# Reading substitutions in a minibinder for a PPOX class F420-dependent oxidoreductase

The target is a bacterial PPOX class F420-dependent oxidoreductase.

Target sequence: MAQMDRPQVDDFLAATRIAKLVTLNADGSPNVVPVWFEWDGAEALVFTTRTSAKVRRIRRDPRVALSVEEGVGVPEAWVSIEGTATVESAGAWSLIERLTPRYYDAVKARETLLSWGQMKDEWVVIRVEPARIRSSAPEG

Starting binder: SENALIILTEDDIAKYFEFAKSILKRYGSFIFINDKGEPVKVTEKSFKKMSEEEKNDLLRYLKRMFKGFLQ

Folding the sequences together gives this model.
């Protein structure tokens, strides 16, 4: 196993995967939840509702981690991002429109976008700025 | 049941209904798809009058659409 170079990291993060987002509870203990994400070549973007517990955690303590990996039965590979997050309203609906058809089929994506689109001001972007990127992949 | 095992596998039902109330307060109404596949308009008035069956339909919709965003 070896670390990925930057083009390999970018390719791995560009693929559609379920990420695991770590945020900190008030007592400093970790919370971990699965999320959708987009890698823009520099930062990871996650959308959620403005009232979500993960938003409250980030506003209290902006330290986060985000992990993505290959599934069981496929050659092992993973990327881990450690850094800080900010929360912003701008671009949330655009992010939802880009991500929803990546994770859902066309029928489910259309239903979902109609539903979530009734409350477009409810959505925010969690922007993860990396301080460290770690990775592992098979040597080859 | 009475044991020392902590089971954290259920969404908090109250969180989904509080979310729905907050949406009604901000937007006045919303439409959900019930278990029959029919669109249903929800207002603050109609939400208060929902039967248990209608509340269960709404809860299943809210879980399907918003699971993971209230955490």
């Amino acid at each position: 196993m070896a670390q990925m170079d930057r083009p390999q990291v970018d390719d791995f993060l560009a693929a559609t995967r379920i990420a695991k987002l770590v945020t900190l509870n008030a007592d400093g203990s970790p919370n971990v939840v699965p999320v959708w994400f987009e890698w823009d070549g520099a930062e990871a973007l996650v959308f959620t509702t403005r009232t979500s517990a993960k938003v409250r955690r980030i506003r209290r303590d902006p330290r986060v981690a985000l992990s993505v990996e290959e599934g069981v039965g496929v050659p092992e590979a993973w990327v881990s991002i450690e850094g800080t997050a900010t929360v912003e309203s701008a671009g949330a609906w655009s992010l939802i429109e880009r991500l929803t058809p990546r994770y859902y089929d066309a029928v489910k994506a259309r239903e979902t976008l109609l539903s979530w689109g009734q409350m477009k001001d409810e959505w925010v972007v969690i922007r993860v700025e990396p301080a460290r990127i770690r990775s592992s992949a098979p040597e080859g | 049941s009475e044991n020392a095992l902590i089971i954290l596998t259920e969404d908090d039902i109250a969180k989904y209904f509080e979310f729905a109330k907050s949406i009604l307060k901000r937007y006045g109404s919303f439409i959900f798809i019930n278990d029959k596949g029919e669109p249903v308009k929800v207002t603050e008035k109609s939400f208060k009058k929902m039967s248990e069956e209608e509340k269960n339909d709404l809860l299943r919709y809210l879980k399907r659409m918003f699971k993971g965003f209230l955490q």

All structures and binding effects here are computed, and none has been tested experimentally.

## Step 1: F30Y/F69L

If the binder carried F30Y/F69L, would its binding get stronger?

Prediction: Yes, it is expected to strengthen. On strand 1, F30 only grazes target Q118, whereas Y30 lies against target Q118 and M119 and hydrogen-bonds to S115. In the binder's tail loop, L69 keeps the hold F69 has on target F47, W116 and W123. The added hydroxyl plausibly helps, but neither substitution is tested alone. Both enter the baseline, the design that later variants build on and are compared with.

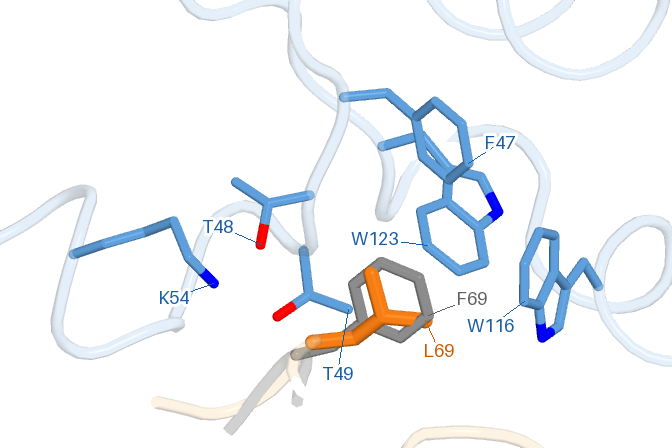
F69L among target F47, W116 and W123, with the old side chain gray, the new one orange and target residues blue. In every panel, a dashed line is a polar contact in that particular model; the text counts only contacts that most of the models share.

## Step 2: Y27F

How does Y27F compare with the baseline?

Prediction: It probably matches it. This helix 1 residue loses its hydrogen bonds to target E122, but its ring still rests on target M119 and now meets D121. The ring therefore seems to matter more than the hydroxyl. Y27 stays.

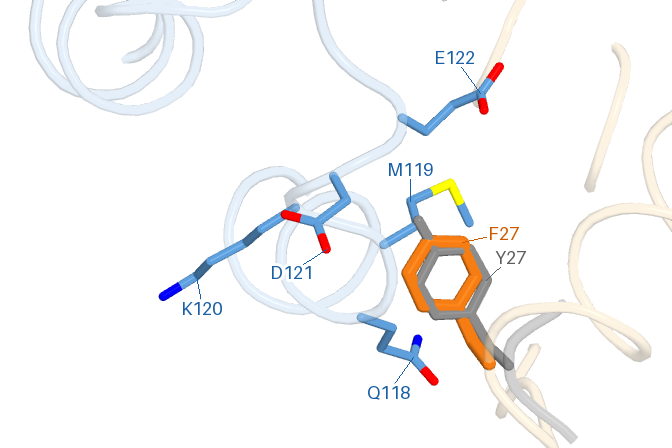
Y27F beside target M119, D121 and E122.

## Step 3: Y27K/L70A

Would Y27K/L70A be worth keeping for binding?

Prediction: No, modeled binding declines. K27 forms a salt bridge with target D121 but gives up tyrosine's contacts with target M119 and E122. In the tail, A70 retains the backbone hydrogen bond to target A53. The missing ring is the likelier cause, though not isolated. Neither substitution is kept.

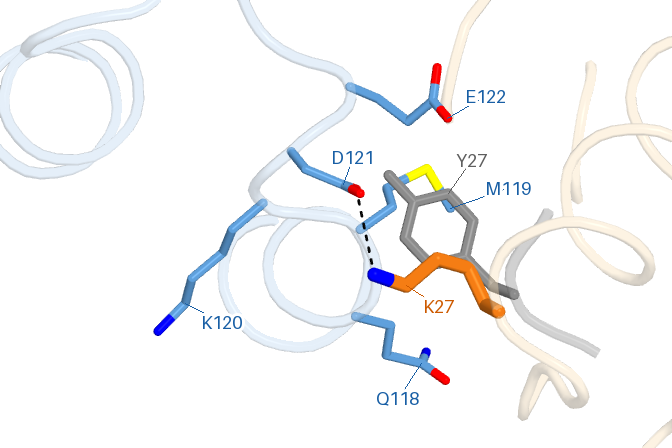
Y27K near target M119, D121 and E122.

## Step 4: Y30Q/L69G

What verdict would you give Y30Q/L69G?

Prediction: Unfavorable; computed binding goes down. Q30 reaches target Q118 but loses S115 and M119. G69 has no side chain to set against target F47, W116 and W123, and glycine may also loosen the tail. Either change could contribute, and the baseline stands.

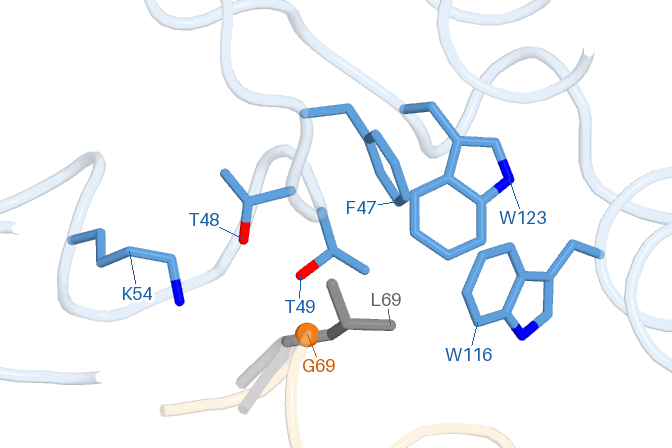
L69G facing target F47, W116 and W123.

## Step 5: Y27R/M65E

Does binding get worse or better with Y27R/M65E?

Prediction: Far worse, most likely. R27 trades its hydrogen bonds to target E122 for a salt bridge with D121. On helix 3, E65 hydrogen-bonds to target S115 but loses methionine's packing against T112. The salt bridge from binder R64 to target E111 also disappears. The pair is dropped.

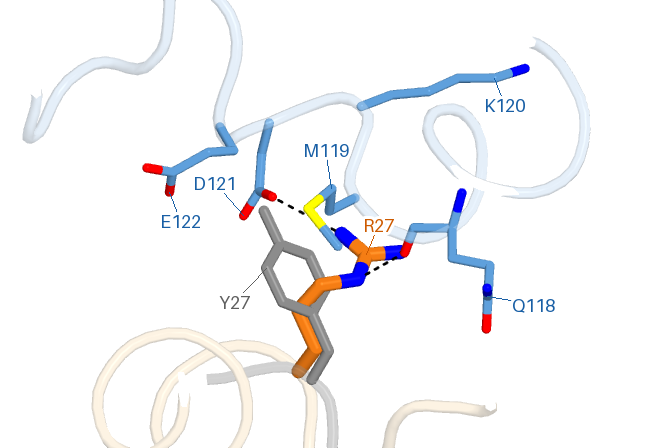
Y27R alongside target Q118, M119, D121 and E122.

## Step 6: Y27R

Is binding impaired by Y27R alone?

Prediction: Yes, it is expected to be impaired. Arginine again pairs with target D121 and leaves E122, while binder Y30 loses its contacts with target S115, Q118 and M119. A salt bridge apparently cannot replace the ring, so Y27 stays. The larger drop in step 5 suggests that M65E adds its own cost, perhaps by putting charge where nonpolar packing belongs.

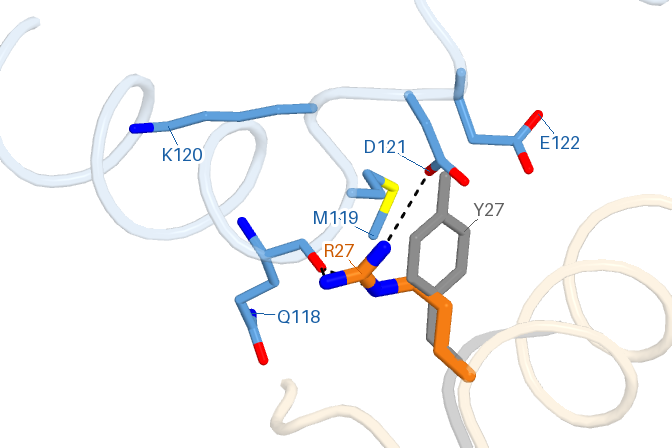
Y27R with target Q118, M119, D121 and E122.

## Step 7: Q71D

If the binder carried Q71D, would it bind more strongly?

Prediction: Yes, modeled binding gets stronger. This last residue keeps its backbone pairing with target K54, and its backbone exchanges another hydrogen bond to K54 for one to target R57. Binder L70 also settles against target T49. No salt bridge appears, but extra negative charge plausibly suits this basic patch. Q71D joins the baseline.

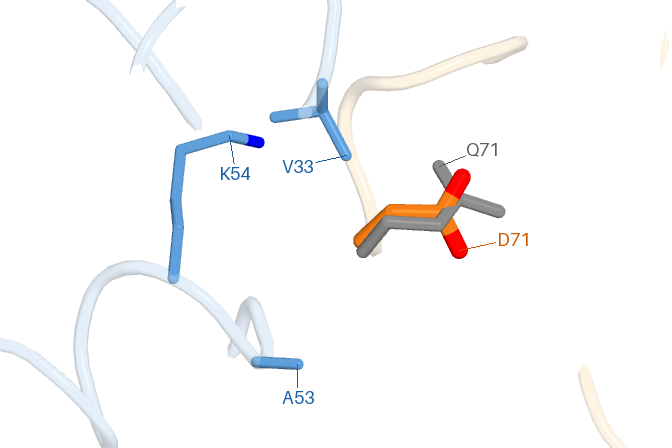
Q71D near target V33, A53 and K54.

## Step 8: Y30F/L69F

How does Y30F/L69F measure up against the baseline?

Prediction: It probably underperforms. This reverses step 1. F69 makes the same contacts as L69, while F30 loses the hydrogen bond to target S115 and most of its packing. That points to position 30, without proving it. Y30 and L69 remain.

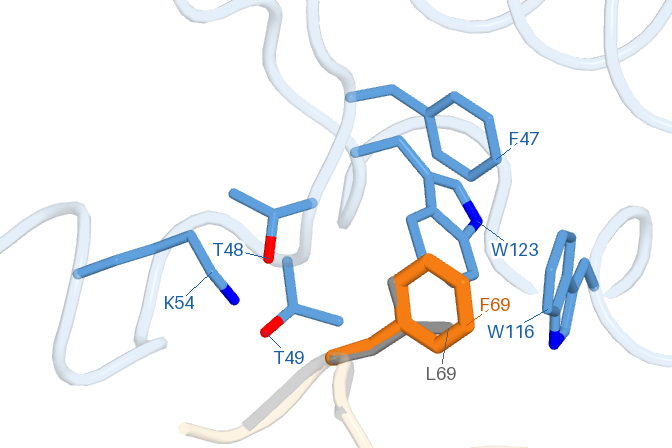
L69F among target F47, W116 and W123.

## Step 9: F19Y/L69F

If F19Y/L69F were adopted, would it be worth keeping?

Prediction: Not especially; computed binding barely changes. On helix 1, F19 only skims the target, whereas Y19 hydrogen-bonds to target E122. However, binder R26 loses its salt bridge to that glutamate, so the effects may cancel. F69 preserves the hydrophobic contacts and appears tolerated. The baseline is unchanged.

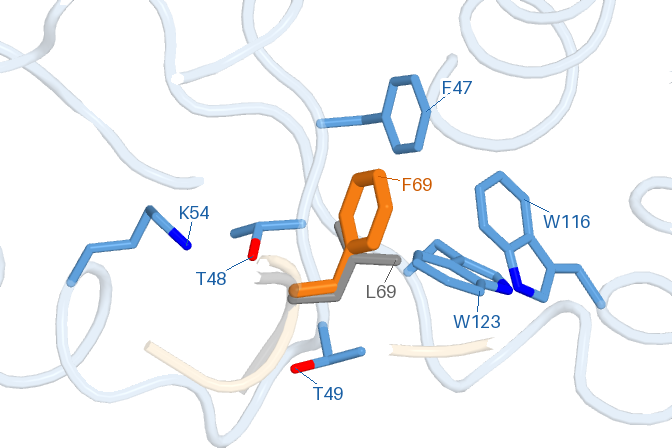
L69F beside target F47, T49, W116 and W123.

## Step 10: Y61M/L69F

What is your verdict on Y61M/L69F?

Prediction: Unfavorable; expected binding falls. Y61, on helix 3, hydrogen-bonds to target S115, while M61 finds no lasting contact. Since F69 again keeps leucine's packing, losing the tyrosine is the more plausible cause. Neither change carries forward.

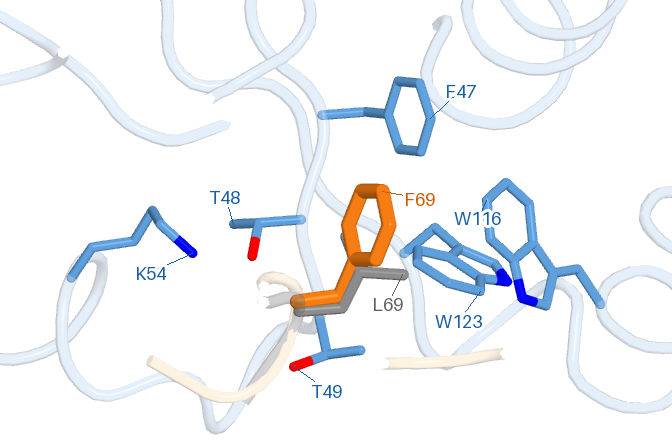
L69F with target F47, T48, W116 and W123.

## Step 11: L69D/L70H

Can you tell whether binding gets worse or better with L69D/L70H?

Prediction: Much worse, most likely. D69 hydrogen-bonds to target T48 but abandons target F47, W116 and W123. H70 makes no stable contact, and binder D71 lets go of target K54 and R57. A carboxylate probably suits the aromatic cluster poorly, though either substitution could dislodge the tail. Both are discarded.

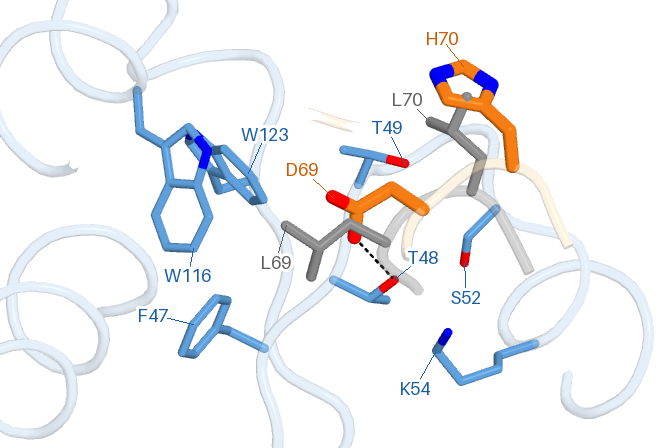
L69D/L70H near target F47, T48, K54, W116 and W123.

## Step 12: I23H

Is binding impaired by I23H?

Prediction: Yes, modeled binding suffers. I23, on helix 1, lies against target M119 and E122, and histidine keeps only M119. Binder R26 and Y27 also lose contacts with target E122, suggesting that the polar ring unsettles its neighbors. I23 stays.

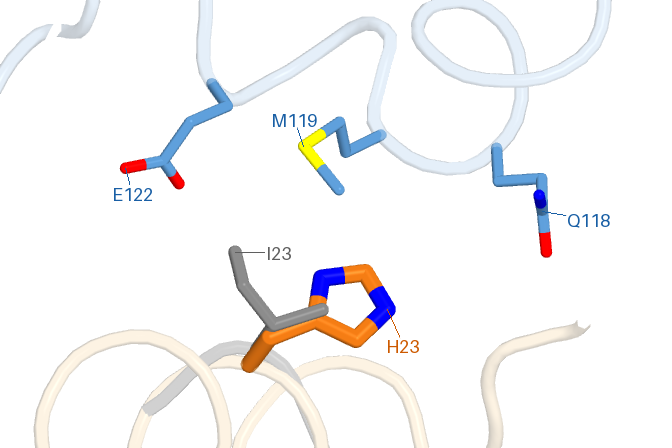
I23H beside target Q118, M119 and E122.

## Step 13: K45E

Would the binder hold its target more strongly with K45E?

Prediction: No, binding is expected to stay about the same. Neither lysine nor glutamate at this helix 2 position makes a lasting target contact, which probably explains why reversing the charge matters so little. K45 is retained.

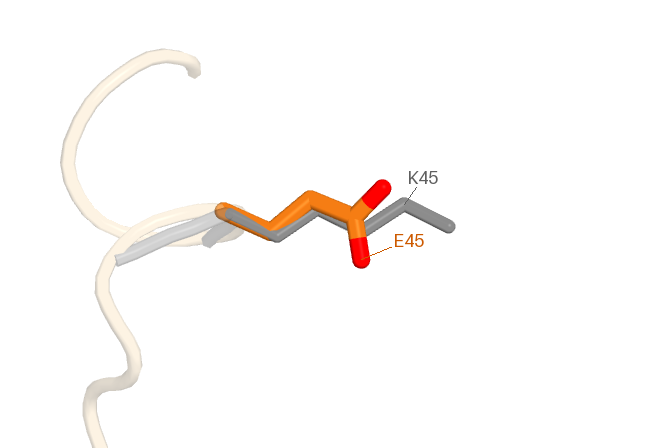
K45E, with no target residue close enough to draw.

## Step 14: R26W/F66K

How would you rate R26W/F66K against the baseline?

Prediction: It probably underperforms by a wide margin. In the baseline, R26 on helix 1 pairs with target E122, and F66 on helix 3 nestles against target W116, M119 and W123. The variant cannot be placed reliably on the target, so its contacts offer no explanation. Burying lysine there would likely be costly, but tryptophan also cannot form the salt bridge. Neither is kept.

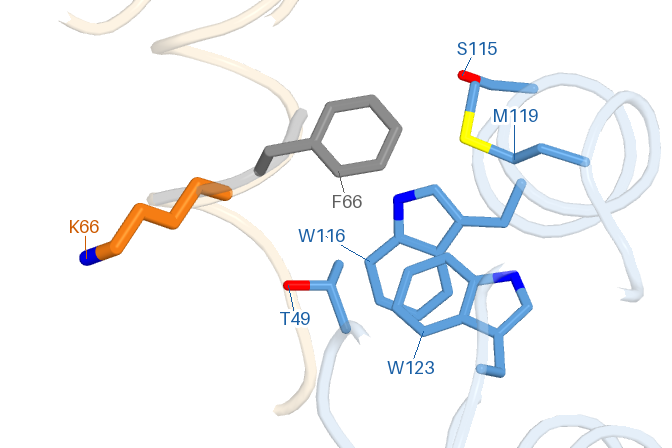
F66K, with the variant laid onto the earlier design's pose, near target W116, M119 and W123.

## Step 15: F66H/L70Y

Is F66H/L70Y worth adopting for binding?

Prediction: No, computed binding declines. H66 still touches target M119 but loses W116 and W123. Y70 keeps leucine's contacts and adds a hydrogen bond to target E122, which seemingly cannot repay the lost hydrophobic packing. The baseline holds.

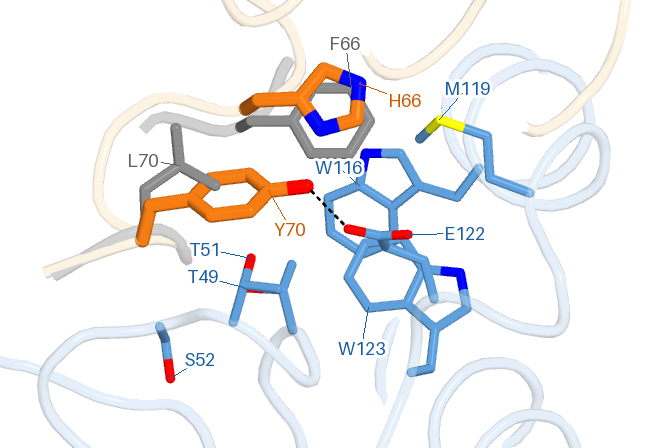
F66H/L70Y among target T49, W116, M119, E122 and W123.

## Step 16: Y30N/D71F

Does Y30N/D71F impair binding?

Prediction: Yes, modeled binding is severely impaired. The shorter N30 engages target Q118 but loses S115 and M119. F71 keeps its backbone hydrogen bonds, yet replaces an acidic side chain near target K54 and R57 with a nonpolar ring. Both changes may contribute, and neither is adopted.

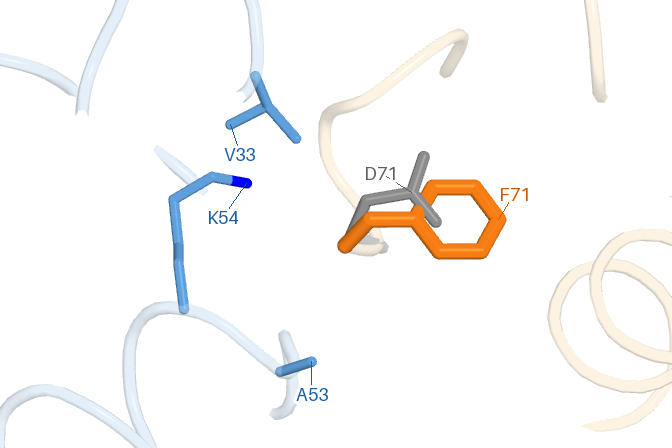
D71F beside target V33, A53 and K54.

## The resulting design

The best design in the series is F30Y/F69L/Q71D, from step 7. It is predicted to bind far better than the starting binder, with a confidently modeled interface.

Final sequence: SENALIILTEDDIAKYFEFAKSILKRYGSYIFINDKGEPVKVTEKSFKKMSEEEKNDLLRYLKRMFKGLLD

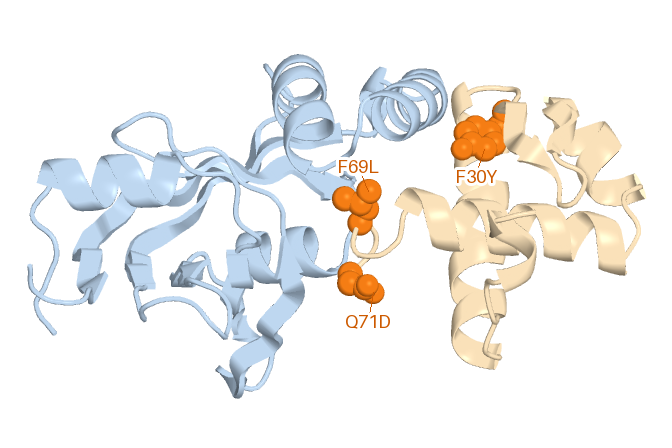
The whole final complex, with the target pale blue, the binder pale orange and the side chains that differ from the start as orange spheres.

## What this target wants from a binder

The predictions favor hydrophobic side chains against target W116 and W123: phenylalanine at binder position 66 and leucine at 69, where phenylalanine also seems acceptable. Around target M119 and E122, they favor binder I23 and an aromatic ring at 27. Binder Y30 and Y61 supply hydrogen bonds to target S115, and binder M65 packs against target T112. The tail attaches largely through backbone hydrogen bonds, with aspartate preferred at 71, near target K54 and R57.

The predictions argue against positive charge at binder position 27 and histidine at 23. Paired substitutions give less certain warnings against charged residues at 65, 66 and 69, histidine at 66, glycine at 69, and replacing the tyrosines at 30 and 61. Across these models, a new hydrogen bond or salt bridge seldom makes up for lost packing.